Biochemist: The target is an ArsR family transcriptional regulator from Clostridia: MDKKELIAKYKERPITGGVFRITNTKNGKYLLGSGIDMKGSKNLFDFSVSTNSCFHLKLKKDWDLYGAKAFEFDVLDEIEKEPDQETKSFAEDLKILEQMWRERLGGDEY

The starting binder is a nanobody: QVQLVESGGGLVQVGGSLRLSCVVSGSIHRILLWGWYRQAPGKRREMVADILSTYSINYAGSVKGRFTISRDNAKKTSYLQMNNVKPEDTGVYYCRLVVRDDYWGQGTQVTVSS

Predicted structure:
Amino acid sequence: MDKKELIAKYKERPITGGVFRITNTKNGKYLLGSGIDMKGSKNLFDFSVSTNSCFHLKLKKDWDLYGAKAFEFDVLDEIEKEPDQETKSFAEDLKILEQMWRERLGGDEY
Amino acid sequence: QVQLVESGGGLVQVGGSLRLSCVVSGSIHRILLWGWYRQAPGKRREMVADILSTYSINYAGSVKGRFTISRDNAKKTSYLQMNNVKPEDTGVYYCRLVVRDDYWGQGTQVTVSS
Repeated sequence: MDKKELIAKYKERPITGGVFRITNTKNGKYLLGSGIDMKGSKNLFDFSVSTNSCFHLKLKKDWDLYGAKAFEFDVLDEIEKEPDQETKSFAEDLKILEQMWRERLGGDEY
Repeated sequence: QVQLVESGGGLVQVGGSLRLSCVVSGSIHRILLWGWYRQAPGKRREMVADILSTYSINYAGSVKGRFTISRDNAKKTSYLQMNNVKPEDTGVYYCRLVVRDDYWGQGTQVTVSS
């Protein structure tokens, strides 16, 4: 396999998106989200905590009240994007999956 | 179009077993959720079990340990294995499929007798 074939395979490798939950450990409320790149979503959350920059506007009041370290990030589900699927279509699948998780969880969502 | 056909319902004695099947026909994209719901007379439709595209499974507390959901993508079929059935399990059981749109079957009657 030559270098051009290896690069083409690398560019075609699966993108992993999913559904995540951010839980306020002080009151049990949570925020559901989805992202087309779960690694990116986790990195953004970790960066938000490390810089004390609120991750999401819906969390702002409680972020200021309880601090960034009160919040935890969980991956609830992950799916790989199909190679021939457009990113917009993949994001739509993830929003549907997010709603399926919302139905499962119930409770006190932000 | 996509159609769901449930089968395997009928009469079963308390403590017995029954296996429901749901077959999908038509051309479908990624199945995001495959589920089973039931409705008893005078009650709201309730979730019994569902299985996501990642094979993550959820059960209603009332059936946990007794029922098992599975899916066979090659056969385009979901199964609900019902063991140790109780009178409270009586109702119409519906198959649910989510891809882009939300699809439901017509239902299959399960009656549990003593």

Where do they meet?

Structural biologist: Mainly along a helical face of the target, where Ile96, Leu97, Met100 and Trp101 form a hydrophobic patch. Ser89, Glu92 and Asp93 lie at one end, Glu103 and Arg104 at the other, and a strand and loop spanning Asp77 to Gln85 run alongside. Numbering is sequential along each chain, not by an antibody scheme. All structures and binding outcomes here are predicted, not measured.

Biochemist: Would you expect Leu33Ile, in the binder's CDR1, to loosen its hold?

Structural biologist: Yes, the predicted hold loosens. Leu33 rests against target Met100, whereas the variant has no reliable placement. That contact may depend on leucine's shape.

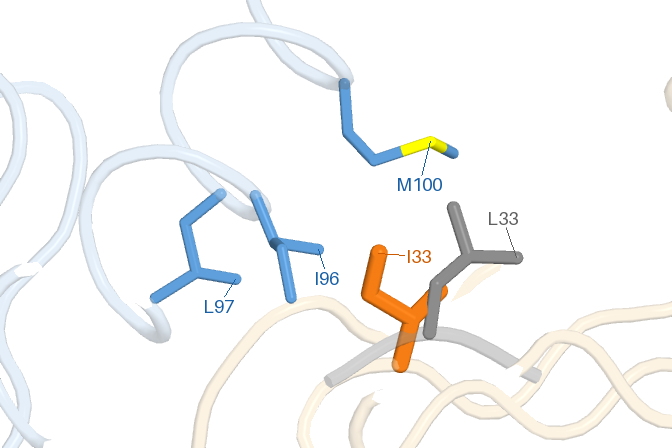
Leu33Ile near target Ile96, Leu97 and Met100, with the old side chain gray, the new one orange and target residues blue. Throughout, dashed lines are the polar contacts of just the one model drawn; the description keeps to bonds found in a majority of the models.

Biochemist: Can Ser56Arg, in CDR2, be regarded as beneficial?

Structural biologist: No, it is predicted to be detrimental. Ser56 hydrogen-bonds to target Arg104 through both backbone and side chain. With arginine the docking is uncertain, perhaps because two bulky positive groups would meet.

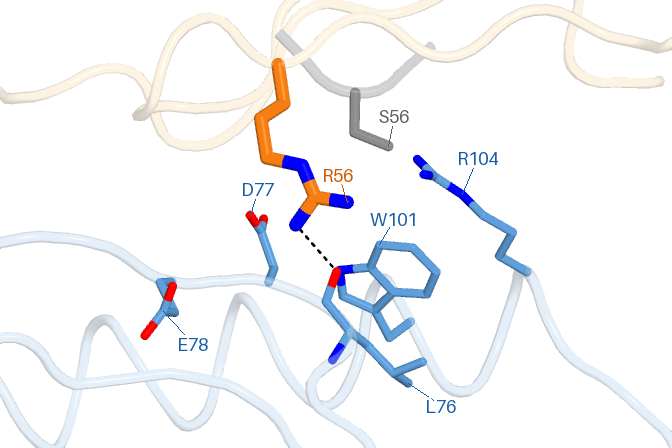
Ser56Arg near target Asp77, Trp101 and Arg104.

Biochemist: After Arg96Glu, in CDR3, does binding go down?

Structural biologist: Yes, predicted binding falls. Arg96 forms a salt bridge with target Glu103, and the variant finds no convincing position. Reversing the charge probably turns attraction into repulsion.

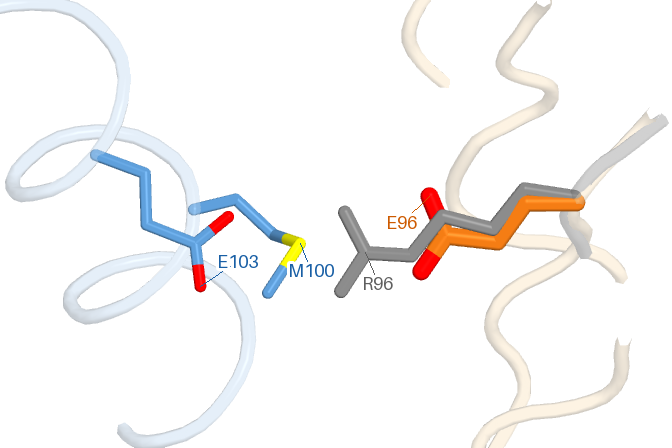
Arg96Glu laid onto the earlier pose, near target Met100 and Glu103.

Biochemist: Would you expect Leu33Lys to loosen the hold?

Structural biologist: Yes, the modelled hold loosens, and its geometry becomes unclear. A charged tip presumably suits target Met100 less well than leucine's hydrocarbon does. The starting design remains the current lead.

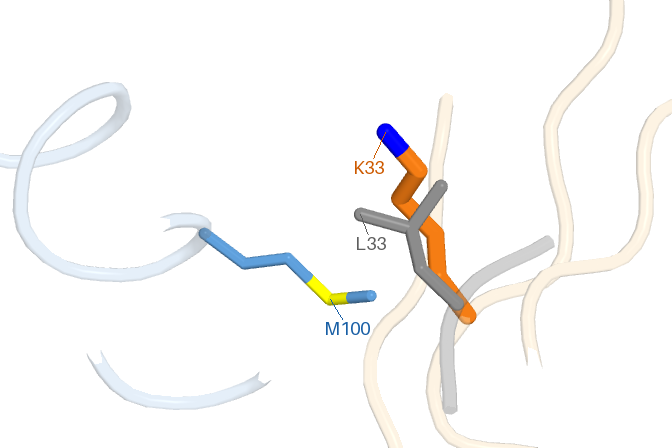
Leu33Lys beside target Met100.

Biochemist: Is Leu52Met, in CDR2, beneficial?

Structural biologist: No, it is predicted to make little difference. Leu52 lies against target Trp101 and Arg104. Methionine, also hydrophobic, keeps both and reaches Met100 without apparent benefit, so leucine stays.

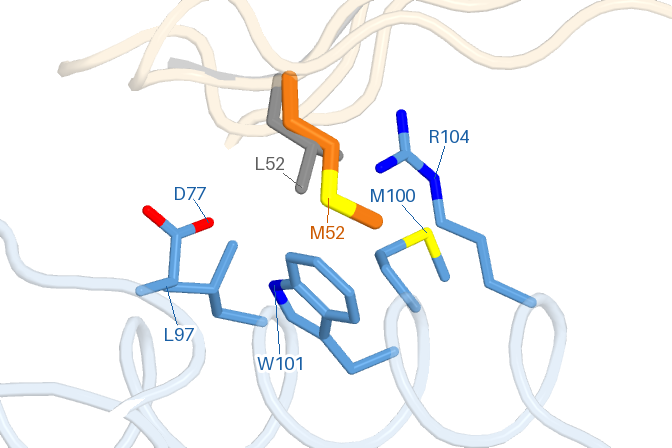
Leu52Met near target Met100, Trp101 and Arg104.

Biochemist: Does binding go down after Arg100Lys, in CDR3?

Structural biologist: No, predicted binding rises greatly. Arginine hydrogen-bonds to target Ser89 and pairs with Asp93. Lysine does both, adding a hydrogen bond to Ser89's backbone and a salt bridge with Glu92. Its compact charged tip may fit better between the acids. Although binder Arg30 loses its bridge to target Glu82, this becomes the current lead.

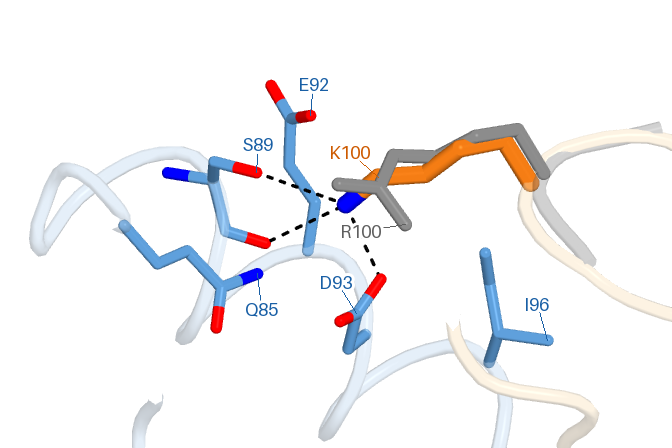
Arg100Lys near target Ser89, Glu92 and Asp93.

Biochemist: Would you expect Leu32Ile, in CDR1, to loosen that lead's hold?

Structural biologist: No, the predicted hold tightens. Isoleucine keeps leucine's contacts with target Asp93 and Ile96 and adds Leu97, while binder Leu52 gains contact with Met100. The hydrophobic surfaces seem to mesh better, and the replacement carries forward.

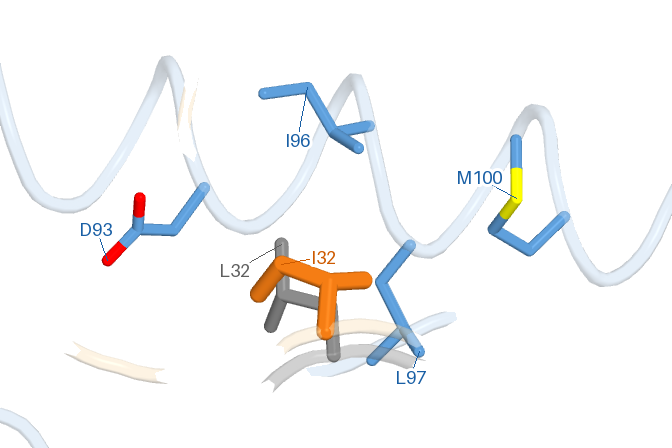
Leu32Ile near target Asp93, Ile96 and Leu97.

Biochemist: Can Arg30His, also in CDR1, be regarded as beneficial?

Structural biologist: No, it is predicted to be highly detrimental. Arg30 leans on target Ile79, hydrogen-bonds to Glu80's backbone and forms a salt bridge with Asp93. The variant cannot be placed with confidence. Histidine, shorter and mostly neutral, probably cannot span those partners.

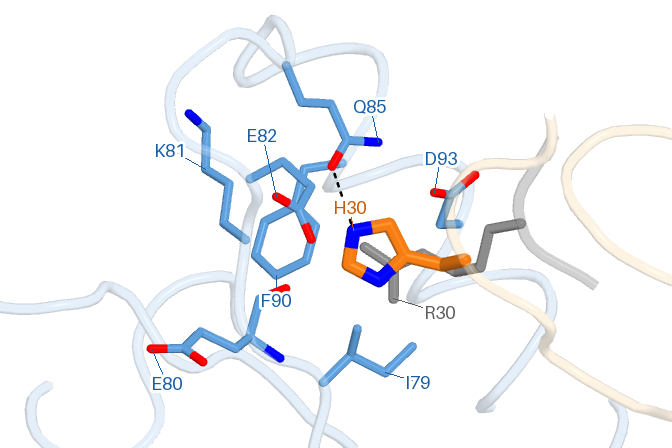
Arg30His near target Ile79, Glu80 and Asp93.

Biochemist: After Leu52Ile, does binding go down?

Structural biologist: No, computed binding goes up, making this the current lead. Isoleucine retains target Met100, Trp101 and Arg104 but gives up Leu97. Binder Ser53 takes over the hydrogen bond to target Asp77 from Thr54, which also stops packing there. Binder Ser56 gains contact with Trp101, and binder Ile32 leaves Asp93. Branching nearer the backbone may seat the loop more favorably.

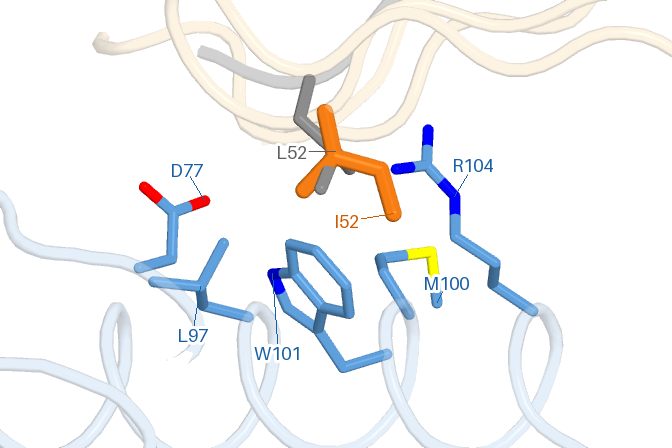
Leu52Ile near target Asp77, Met100, Trp101 and Arg104.

Biochemist: Would you expect Val99Thr, in CDR3, to loosen the hold?

Structural biologist: No, the modelled hold tightens, and threonine is kept. It adds a hydroxyl in much the same shape, but both residues only graze target Ile96, so the contacts do not explain this round.

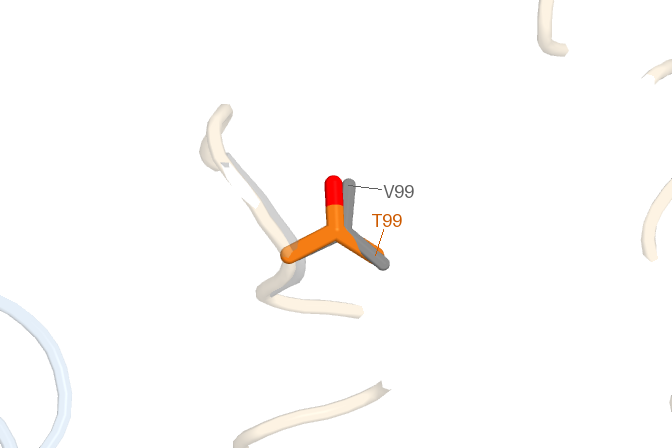
Val99Thr, with no target residue close enough to be drawn.

Biochemist: Is Ile52Phe beneficial for engaging the target?

Structural biologist: No, it is predicted to do considerable harm. Phenylalanine keeps isoleucine's partners and regains target Leu97. However, binder Thr54 reclaims Asp77 from Ser53, and binder Ser56 loses Trp101. The rigid ring may be too bulky, though the contacts alone hardly account for so large a loss.

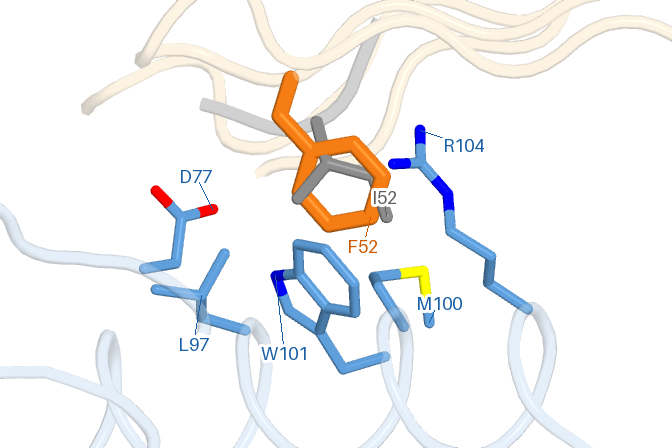
Ile52Phe near target Leu97, Met100, Trp101 and Arg104.

Biochemist: Does binding go down with Ile52Asp?

Structural biologist: Yes, predicted binding drops sharply, and no dependable arrangement emerges. Isoleucine covers target Met100 and Trp101, where burying a carboxylate is probably costly even with Arg104 nearby.

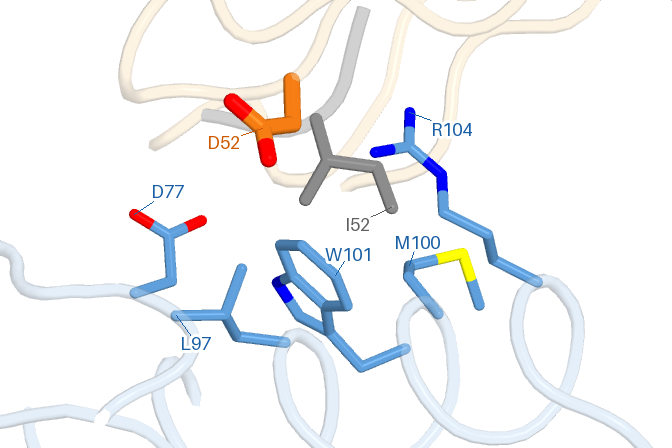
Ile52Asp laid onto the earlier pose, near target Met100, Trp101 and Arg104.

Biochemist: Would you expect Arg30Tyr to loosen the hold?

Structural biologist: Yes, the predicted hold is far looser. Tyrosine still touches target Ile79, but loses the Asp93 salt bridge and the hydrogen bonds that the current lead makes to Gln85 and Glu80's backbone. Packing alone appears insufficient here.

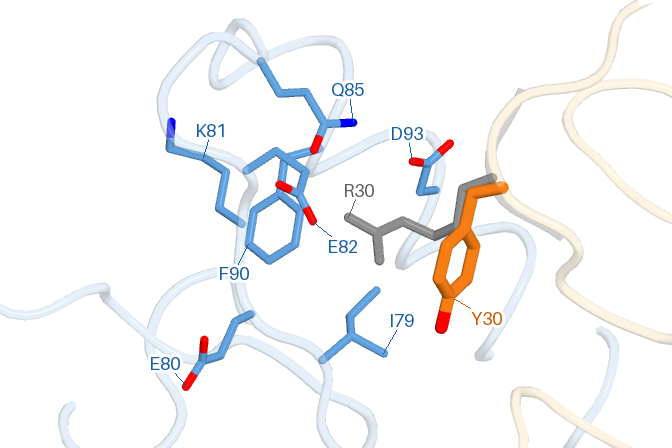
Arg30Tyr near target Ile79, Glu80, Gln85 and Asp93.

Biochemist: Can Ile57Leu, in CDR2, be regarded as beneficial?

Structural biologist: No, it is predicted to be inconsequential, and is not kept. Either side chain merely brushes target Arg104, so there is probably little to gain or lose.

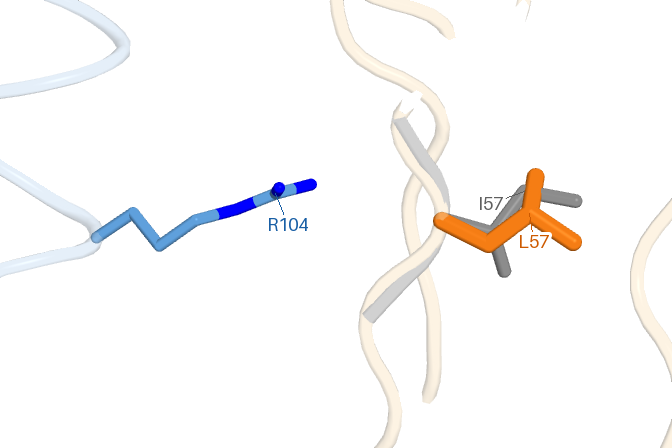
Ile57Leu beside target Arg104.

Biochemist: After Arg30Gln, does binding go down?

Structural biologist: Yes, computed binding declines. Glutamine rests against target Asp93 but lacks arginine's salt bridge, hydrogen bonds and Ile79 contact. Polarity seems no substitute for reach and positive charge.

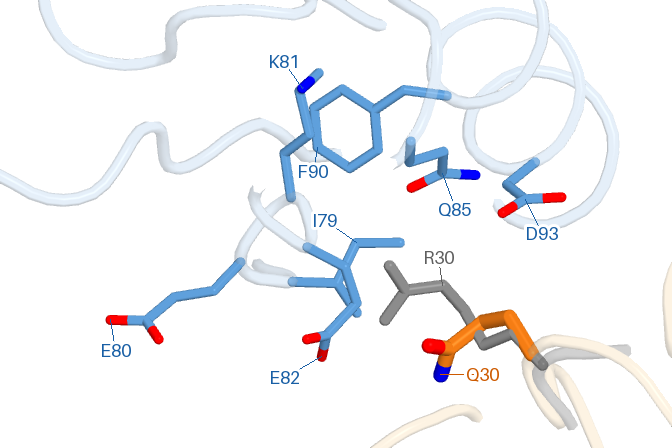
Arg30Gln near target Ile79, Glu80, Gln85 and Asp93.

Biochemist: Would you expect Val98Met, in CDR3, to loosen the hold?

Structural biologist: Yes, it loosens in the prediction. Valine sits against target Met100, and methionine touches Ile96 as well. That does not explain the loss, although fixing a longer, flexible chain in place may carry a cost.

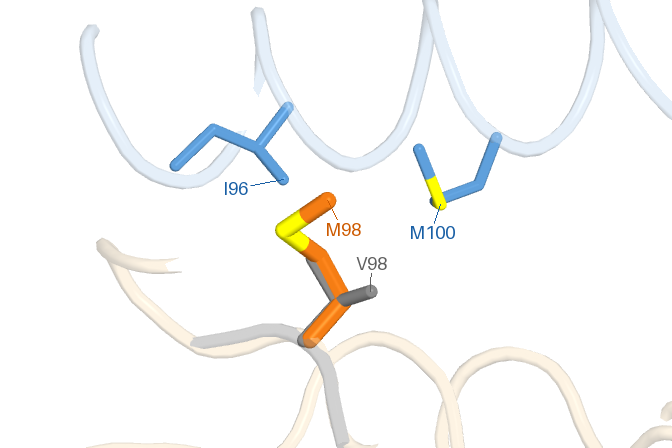
Val98Met near target Ile96 and Met100.

Biochemist: Is Asp50Ala, in CDR2, beneficial?

Structural biologist: No, it is predicted to be severely detrimental. Asp50 forms a salt bridge with target Arg104, which alanine cannot do, and the variant's placement is unresolved. That charge pair probably anchors this end of the interface.

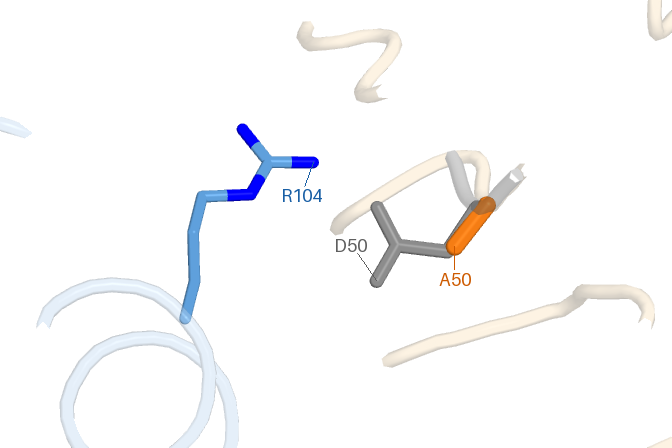
Asp50Ala laid onto the earlier pose, beside target Arg104.

Biochemist: Which design comes out best overall?

Structural biologist: The one carrying Leu32Ile + Leu52Ile + Val99Thr + Arg100Lys. It is predicted to bind far better than the start, with a confidently modelled interface.

Its sequence is: QVQLVESGGGLVQVGGSLRLSCVVSGSIHRIILWGWYRQAPGKRREMVADIISTYSINYAGSVKGRFTISRDNAKKTSYLQMNNVKPEDTGVYYCRLVTKDDYWGQGTQVTVSS

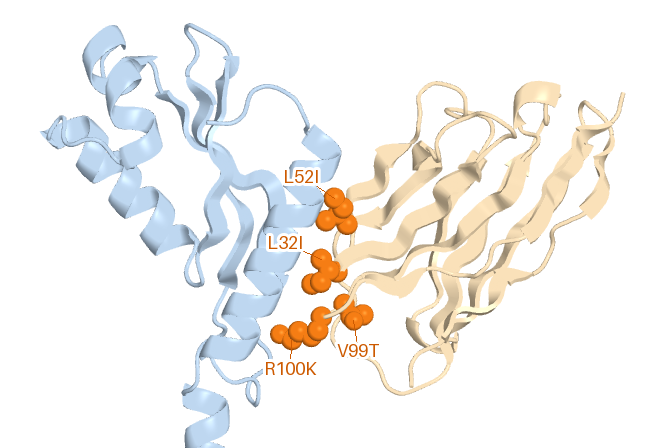
The final complex, with the target pale blue, the binder pale orange and side chains that differ from the start as orange spheres.

Biochemist: So what does this target want from a binder?

Structural biologist: The predictions favor a closely fitted aliphatic center flanked by complementary charges. Binder Ile32, Leu33, Ile52 and Val98 cover the target's Ile96, Leu97, Met100 and Trp101. Shape appears to matter, since isoleucine is preferred at 32 and 52 but leucine at 33.

At the acidic end, they favor binder Arg30, reaching from target Asp93 to the neighboring strand, and binder Lys100, pairing with Glu92 and Asp93. At the other end, they favor binder Asp50 and the small, polar Ser56 against target Arg104, with binder Arg96 opposite Glu103. Threonine is preferred at binder position 99, for unclear reasons.

They argue against removing or reversing those charges, putting lysine at 33, aspartate at 52 or arginine at 56, and assuming that more contact is better: Phe52 and Met98 both touch more of the target, yet both lower predicted binding.